Student: A tyrosine on our target, a DUF1217 domain-containing protein from Pseudomonas, touches both helices of a 65-residue minibinder.

The target sequence is: MSMGTVGSWASAAGLKIFVKDATPAAKSKIQSDKAKQLLRTIGKDPLAIDTIKMASAKLRPKFKDFNPEQVTPTQLGKISTFLKDNGLIDTFTASLMLNAGEEFDKFGVQKKPDDKFNALEYFATQINIIQDRSLKKDVYSNYMVPAYKKAINVLQNLQQFGSTGAAVTVNTKA

The starting binder is: DEEEEEEEDIERLAREPKRNIRILQNRLKNSEEEGDESPEEVEMDKKILEATIDEFDEAMKELKQ

Here is the predicted structure of the unmutated complex.
Amino acid sequence: MSMGTVGSWASAAGLKIFVKDATPAAKSKIQSDKAKQLLRTIGKDPLAIDTIKMASAKLRPKFKDFNPEQVTPTQLGKISTFLKDNGLIDTFTASLMLNAGEEFDKFGVQKKPDDKFNALEYFATQINIIQDRSLKKDVYSNYMVPAYKKAINVLQNLQQFGSTGAAVTVNTKA
Amino acid sequence: DEEEEEEEDIERLAREPKRNIRILQNRLKNSEEEGDESPEEVEMDKKILEATIDEFDEAMKELKQ
């Protein structure tokens, strides 16, 4: 009986305690599992980026094999700059993508710019952190949660955009 | 590398709000120079920056615990 009553608060508080004491690999898996859960519920937004305009500009080959689940900070930065310069995403979205996964050592030198990471899970993790903190002020959450959702939806649309032109990708070598 | 792992732990909660502070500060600086935002947009950006600084401060408190 007591276990059933304690279960809901213990799973939130117990999860924090468990993650705090866990090995780095276990912490990473817990974060990834929560991110995957959020990504399943966050939905798609085909209007997050104008893929009709992109198709008309013949950009589909540029995103051949694009995989936001296995992208480097360098790749993501180049894509974000390209999209911004062509008016396809707003400046704030581009800044979020440009900075995603970037880590700097204590001397200001970027760490691991060519290591692949899951950008979708990265942004989903930021949303989970915001929602888990239970903030009294809604201003940060009300602004940043939709901004991270938009970044996720942009990346999902780019992946789908690059994969739907399989015959076109064969012709990119010509 | 233990030094890189310690930096990741220290920055885990604070890294993203710190980046967002820079983004919003740059947006406000560009708005002052370009004049491309309405007064209402500027005021909202200032409120968001203040909230982002608060988020950074809370994350730093958690790292010190």

Tutor: That is target Tyr140. All structures and outcomes here are computed by a structural model, so they are plausible but experimentally unverified. Each candidate edits the parent sequence, the best binder so far.

Student: What does L24Y/A51M/E62K do? Binder Leu24 rests on target Phe92, Ala51 on Val139 and Tyr140, and Glu62 forms a salt bridge with Arg133.

Tutor: Predicted binding is weaker, and the candidate has no reliable placement. Larger side chains may crowd the interface, and lysine may repel target Arg133, but these effects cannot be separated.

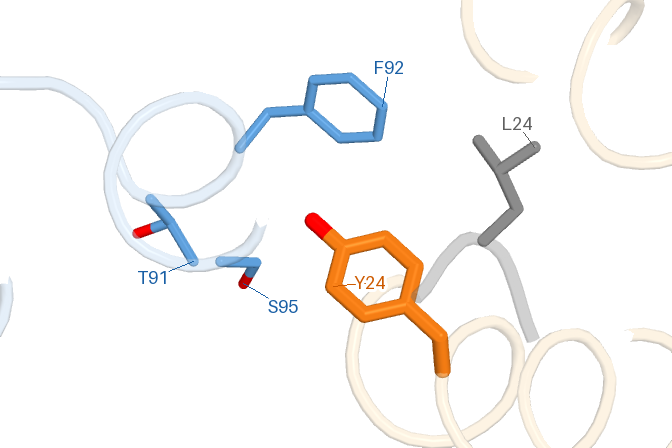
L24Y is overlaid on the parent's pose near target Thr91, Phe92 and Ser95, with old side chains gray, new ones orange and target residues blue throughout. Dashes in these pictures mark polar contacts in a single prediction; the discussion ignores those that don't recur across predictions.

Student: And I48L? Ile48, in the binder's second helix, lies against target Tyr143.

Tutor: It gives stronger predicted binding and enters the parent sequence. Leu48 reaches target Tyr140 and Met144 as well as Tyr143. The binder shifts, its Glu16 gaining a hydrogen bond to Tyr140 while its Leu24 leaves Phe92. Leucine branches farther from the backbone, which may suit this hydrophobic patch.

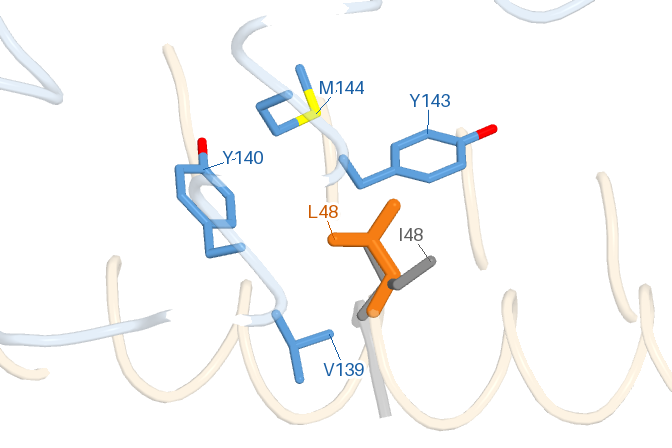
I48L is shown with target Val139, Tyr140, Tyr143 and Met144.

Student: What about D54E, where the aspartate pairs with target Lys137?

Tutor: Predicted binding is about the same, so Asp54 stays. The longer glutamate makes no lasting contact, suggesting that this salt bridge contributes little.

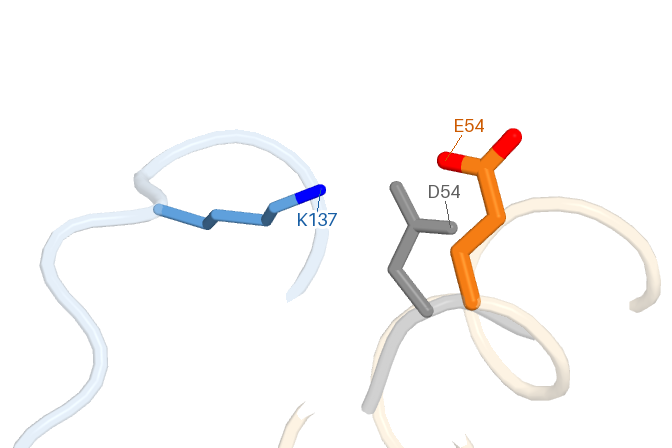
D54E is shown with target Lys137.

Student: Take E4Y/L48K/E58H. Glu4 is in a loop with no regular partner, Leu48 sits on that hydrophobic patch, and Glu58 touches target Leu135.

Tutor: Predicted binding is much weaker, with no dependable pose. Burying lysine's charge in the patch is a likely cost, though the other edits may contribute.

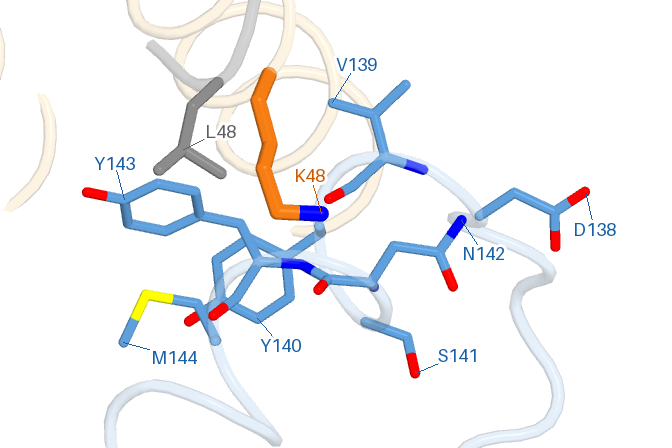
L48K is overlaid on the parent's pose near target Tyr140, Tyr143 and Met144.

Student: How does T52L fare? Thr52 lies against target Tyr140.

Tutor: This edit alone makes predicted binding far weaker and leaves the binder's position uncertain. The space beside the ring probably suits threonine's compact shape.

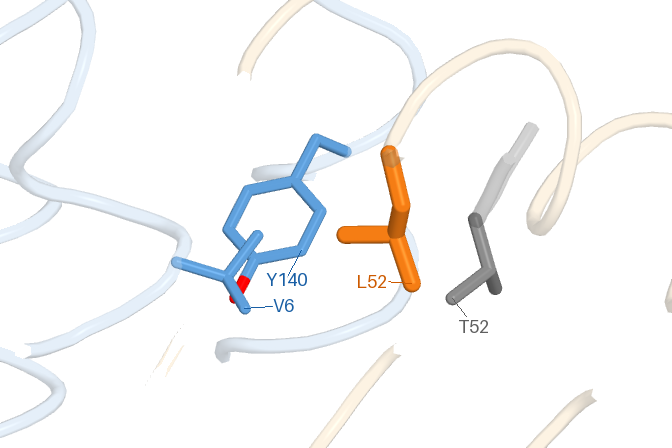
T52L is shown with target Val6 and Tyr140.

Student: And P17E/R27M/A51M? Pro17 grazes target Tyr140, Arg27 leans on Phe92, and Ala51 meets Val139 and Tyr140.

Tutor: The model predicts weaker binding and finds no convincing arrangement. A51M recurs in a weaker candidate, hinting at limited room, but it has companions both times.

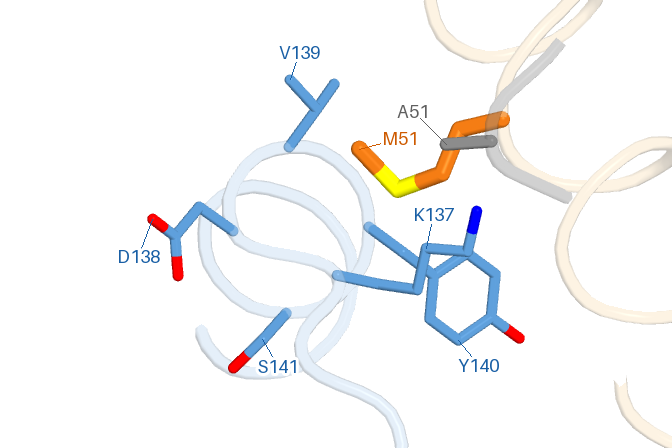
A51M is overlaid on the parent's pose near target Asp138, Val139 and Tyr140.

Student: What of E16Q/R27M/E55H? Glu16 hydrogen-bonds to target Tyr140 and Tyr148, Arg27 leans on Phe92, and Glu55 touches Tyr140 and pairs with Arg133.

Tutor: Predicted binding is much stronger, and all three join the parent sequence. In a shifted pose, Gln16 hydrogen-bonds to target Tyr140 and to Gln126's side chain and backbone, while touching Ile130 and Tyr148. Met27 spreads over Thr91, Phe92 and Ser95. His55 meets Leu135 and Tyr140 and hydrogen-bonds to Asp138. Binder Leu24 and Glu62 also regain their partners.

Shedding charges may make burial easier, and glutamine can donate hydrogen bonds as well as accept them, but the credit is shared.

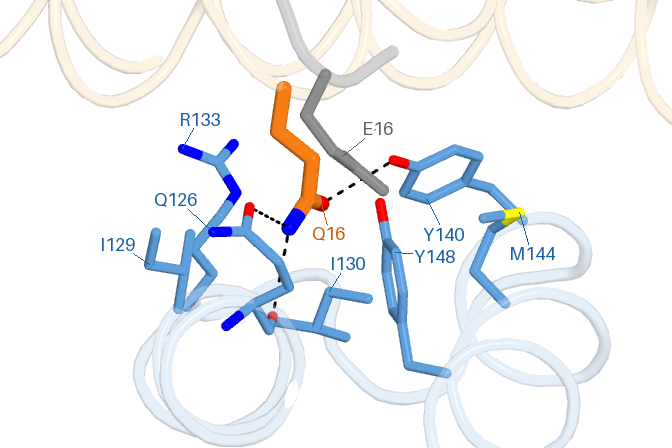
E16Q is shown with target Gln126, Ile130, Tyr140 and Tyr148.

Student: Consider M27D/T52W/E62Y. Met27 covers the surface around target Phe92, Thr52 touches Tyr140, and Glu62 pairs with Arg133.

Tutor: Far weaker binding is predicted, without a settled pose. Each edit could hurt: aspartate brings charge to an aromatic surface, tryptophan is bulky, and tyrosine cannot keep the salt bridge.

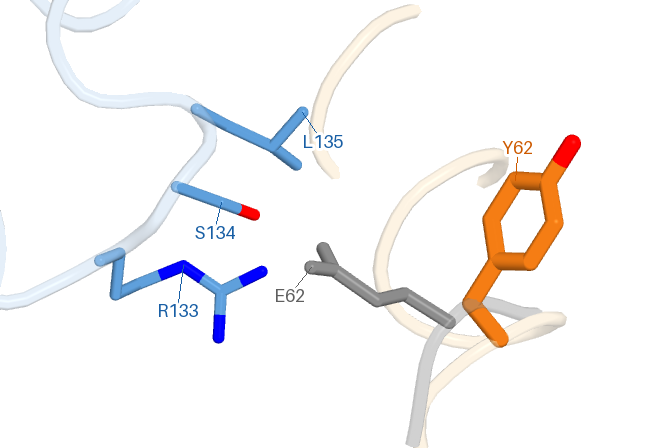
E62Y is overlaid on the parent's pose near target Arg133, Ser134 and Leu135.

Student: And R19E/L24E/E37D? Arg19 hydrogen-bonds to target Tyr122 and the backbone of Asn99 and Gly101, and touches Phe104. Leu24 contacts Phe92, and the loop residue Glu37 contacts Thr91.

Tutor: Predicted binding becomes much weaker, and no trustworthy complex emerges. Glutamate cannot replace arginine as a donor to backbone carbonyls, and is a poor partner for Phe92. Either might explain it.

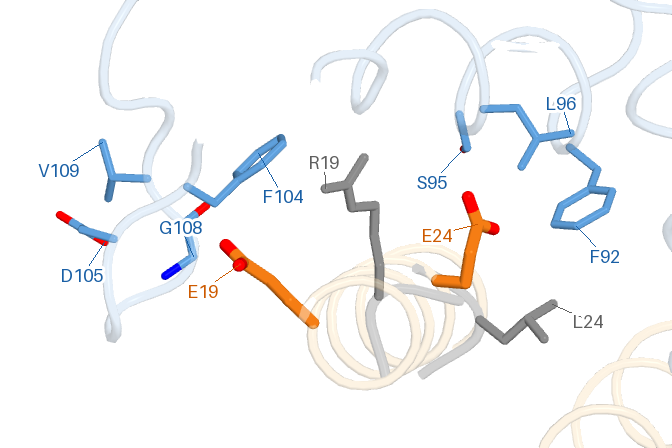
R19E and L24E are overlaid on the parent's pose near target Phe92, Ser95, Leu96 and Phe104.

Student: What happens with N20Y/T52D/L63W? Asn20 hydrogen-bonds to target Tyr140 and Tyr148, Thr52 touches Tyr140, and Leu63 has no consistent partner.

Tutor: The prediction is much weaker binding with an unresolved placement. Tyrosine may be too large for asparagine's place, and aspartate puts charge against a ring, but neither is tested alone.

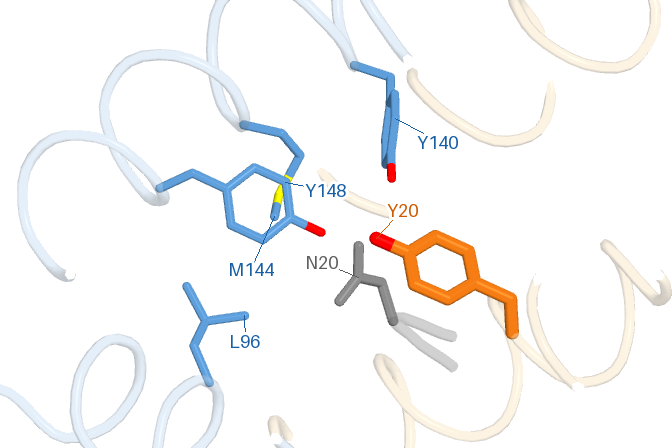
N20Y is overlaid on the parent's pose near target Leu96, Tyr140, Met144 and Tyr148.

Student: How about D1W/N20V/A59D? Asp1 is free, Asn20 bonds to those target tyrosines, and Ala59 skims Arg133 and Leu135.

Tutor: Binding is predicted to be far weaker. Trp1 stays free, Asp59 pairs with target Arg133, and Val20 nestles against Phe92, Tyr140 and Met144. However, the hydrogen bonds from position 20 disappear, as do those from binder Gln16 to target Gln126. The new contacts seemingly cannot replace that polar network.

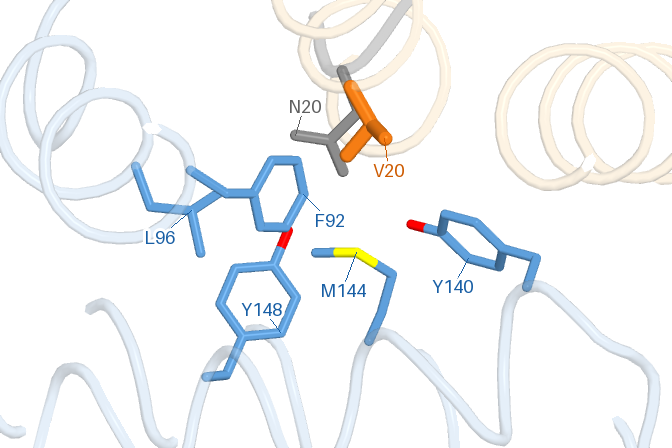
N20V is shown with target Phe92, Tyr140, Met144 and Tyr148.

Student: And E2D/L13Y/R22K? Glu2 has no regular partner, Leu13 brushes target Arg133, and Arg22 hydrogen-bonds to Asn99.

Tutor: Predicted binding hardly changes, and the parent sequence stands. Tyr13 rests on target Arg133 and binder Pro17 settles against Tyr140, while Asp2 and Lys22 make no steady contact. Gains and losses may cancel.

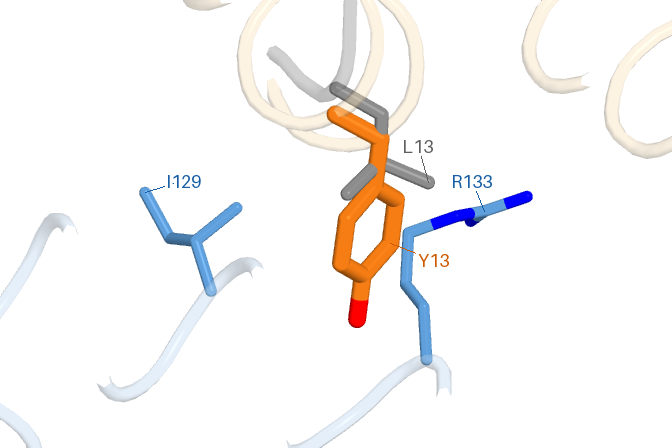
L13Y is shown with target Ile129 and Arg133.

Student: What does Q16A do? Gln16 bonds to target Gln126 and Tyr140 and touches Ile130 and Tyr148.

Tutor: It leaves predicted binding much weaker. Alanine only grazes target Gln126, Tyr140 and Tyr148, and added contacts from binder Arg19 and Ile23 do not compensate. This single edit suggests that glutamine's reach and hydrogen bonds matter greatly.

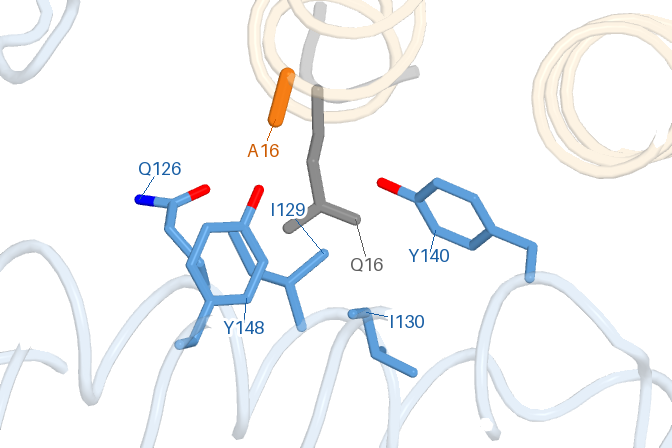
Q16A is shown with target Gln126, Ile130, Tyr140 and Tyr148.

Student: Take P17T/M44Q/K47H. Pro17 grazes target Tyr140, Met44 lies on Tyr143, and Lys47 has no steady partner.

Tutor: Predicted binding is stronger, so this becomes the parent sequence. Thr17 sits against target Tyr140, Gln44 keeps Tyr143, and His47 brushes Val139. The pose shifts, bringing binder Arg12 and Leu13 onto target Ile129, although Ile23 leaves Phe92 and Asp9 approaches the like-charged Asp132. Replacing proline may let the first helix seat better, but no edit is isolated.

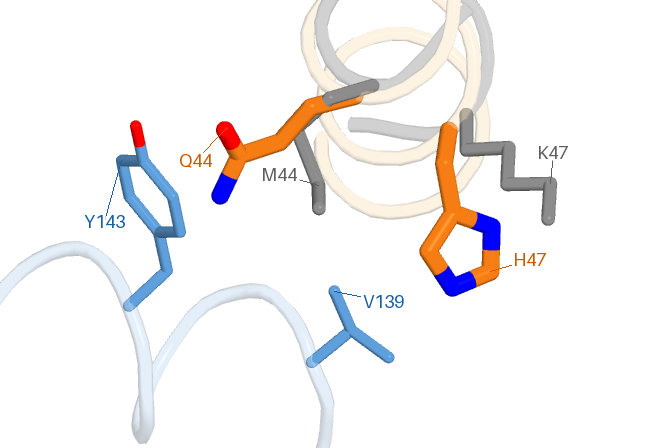
M44Q and K47H are shown near target Val139 and Tyr143, with the old binder overlaid on the new pose.

Student: And L13F/N30E/D57A? Leu13 now lies among target Ile129, Arg133 and Leu135, while Asn30 and Asp57 lack lasting contacts.

Tutor: Much weaker binding is predicted, with the placement in doubt. Position 13 is the natural suspect, being the only one of these at the interface.

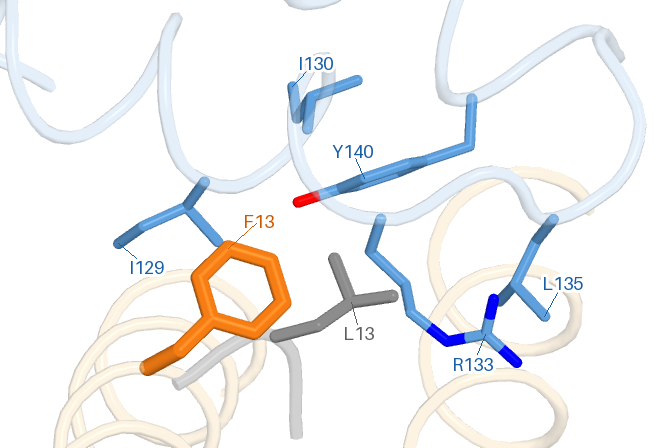
L13F is overlaid on the parent's pose near target Ile129, Arg133 and Leu135.

Student: What about D9K/R12A/L13F? Asp9 is near target Asp132, Arg12 touches Ile129, and Leu13 sits as before.

Tutor: Predicted binding is far weaker here too. The binder adopts a different pose, with Phe13 on target Trp9, Leu15 and Phe18, Lys9 skimming Val19 and Thr23, and Ala12 free. Any benefit from removing the charge repulsion is hidden.

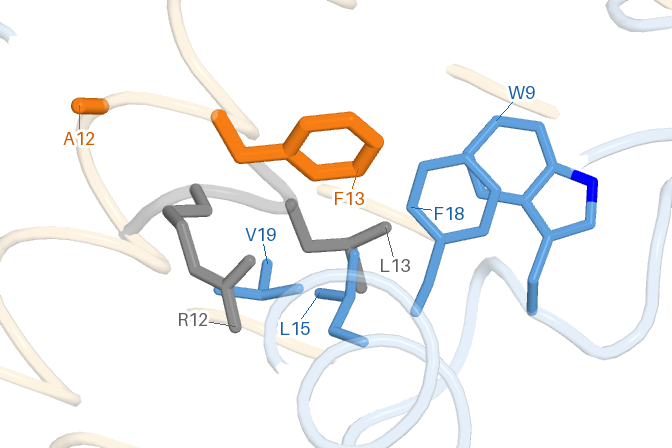
L13F and R12A are shown near target Trp9, Leu15, Phe18 and Val19, with the old binder overlaid on the new pose.

Student: And L13F alone, replacing the leucine against target Ile129, Arg133 and Leu135?

Tutor: That suffices for much weaker predicted binding. The pose again differs, with Phe13 on target Trp9, Leu15, Phe18 and Val19. Tyrosine was tolerated in an earlier parent sequence, so size alone is no explanation. Perhaps the closer fit now excludes a ring, or phenylalanine favors the competing hydrophobic patch.

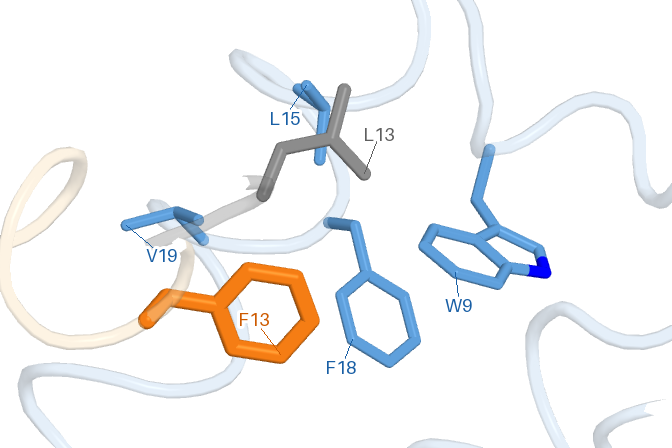
L13F is shown near target Trp9, Leu15, Phe18 and Val19, with the old binder overlaid on the new pose.

Student: What of I53Q? Ile53 has no persistent target contact.

Tutor: Predicted binding is essentially unchanged, and Ile53 stays. The pose shifts, but glutamine finds no partner either, which probably explains the indifference.

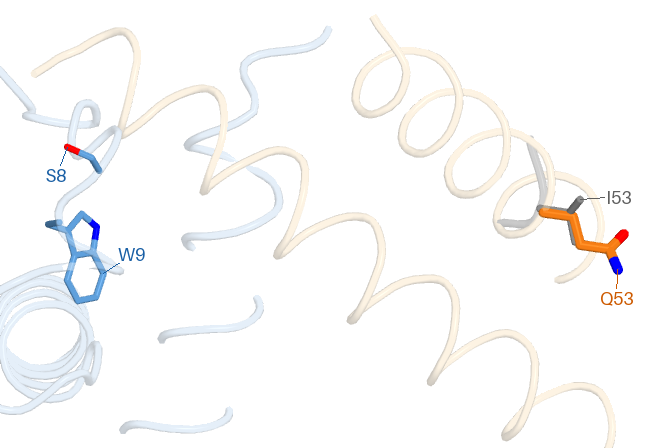
I53Q is shown with target Ser8 and Trp9.

Student: Which design comes out best?

Tutor: The one carrying E16Q/P17T/R27M/M44Q/K47H/I48L/E55H, with much stronger predicted binding than the start and a confidently modelled interface.

Its sequence is: DEEEEEEEDIERLARQTKRNIRILQNMLKNSEEEGDESPEEVEQDKHLLEATIDHFDEAMKELKQ

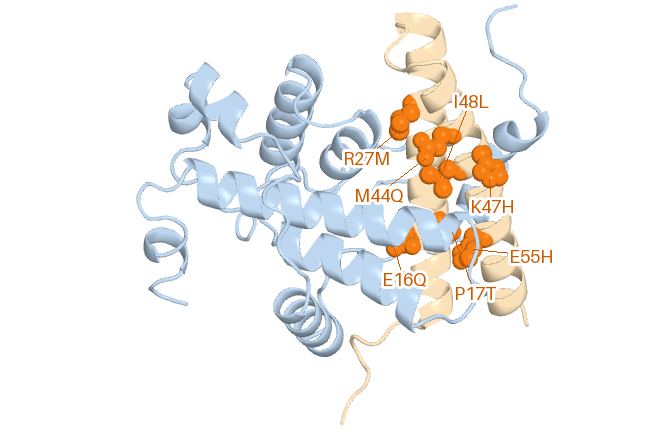
The final complex shows the target in pale blue, the binder in pale orange and side chains that differ from the start as orange spheres.

Student: So what does this target want from a binder?

Tutor: The predictions favor uncharged, closely fitting side chains around target Tyr140. Binder Gln16 and Asn20 supply amide hydrogen bonds to it and, respectively, to Gln126 and Tyr148, while Thr17, Thr52 and His55 lie against it. Aliphatic side chains suit the flanks: binder Leu48 on target Tyr143, Leu24 and Met27 on Phe92, and Leu13 between Ile129 and Leu135. Charge fits at the edges, with binder Arg19 donating to the target backbone and Glu62 pairing with Arg133.

Single edits argue most clearly against alanine at binder position 16, leucine at 52 and phenylalanine at 13. Combined edits more tentatively warn against bulk at 51, losing the amide at 20, reversing charge at 19 or 62, and placing lysine at 48 or acids at 24, 27 and 52.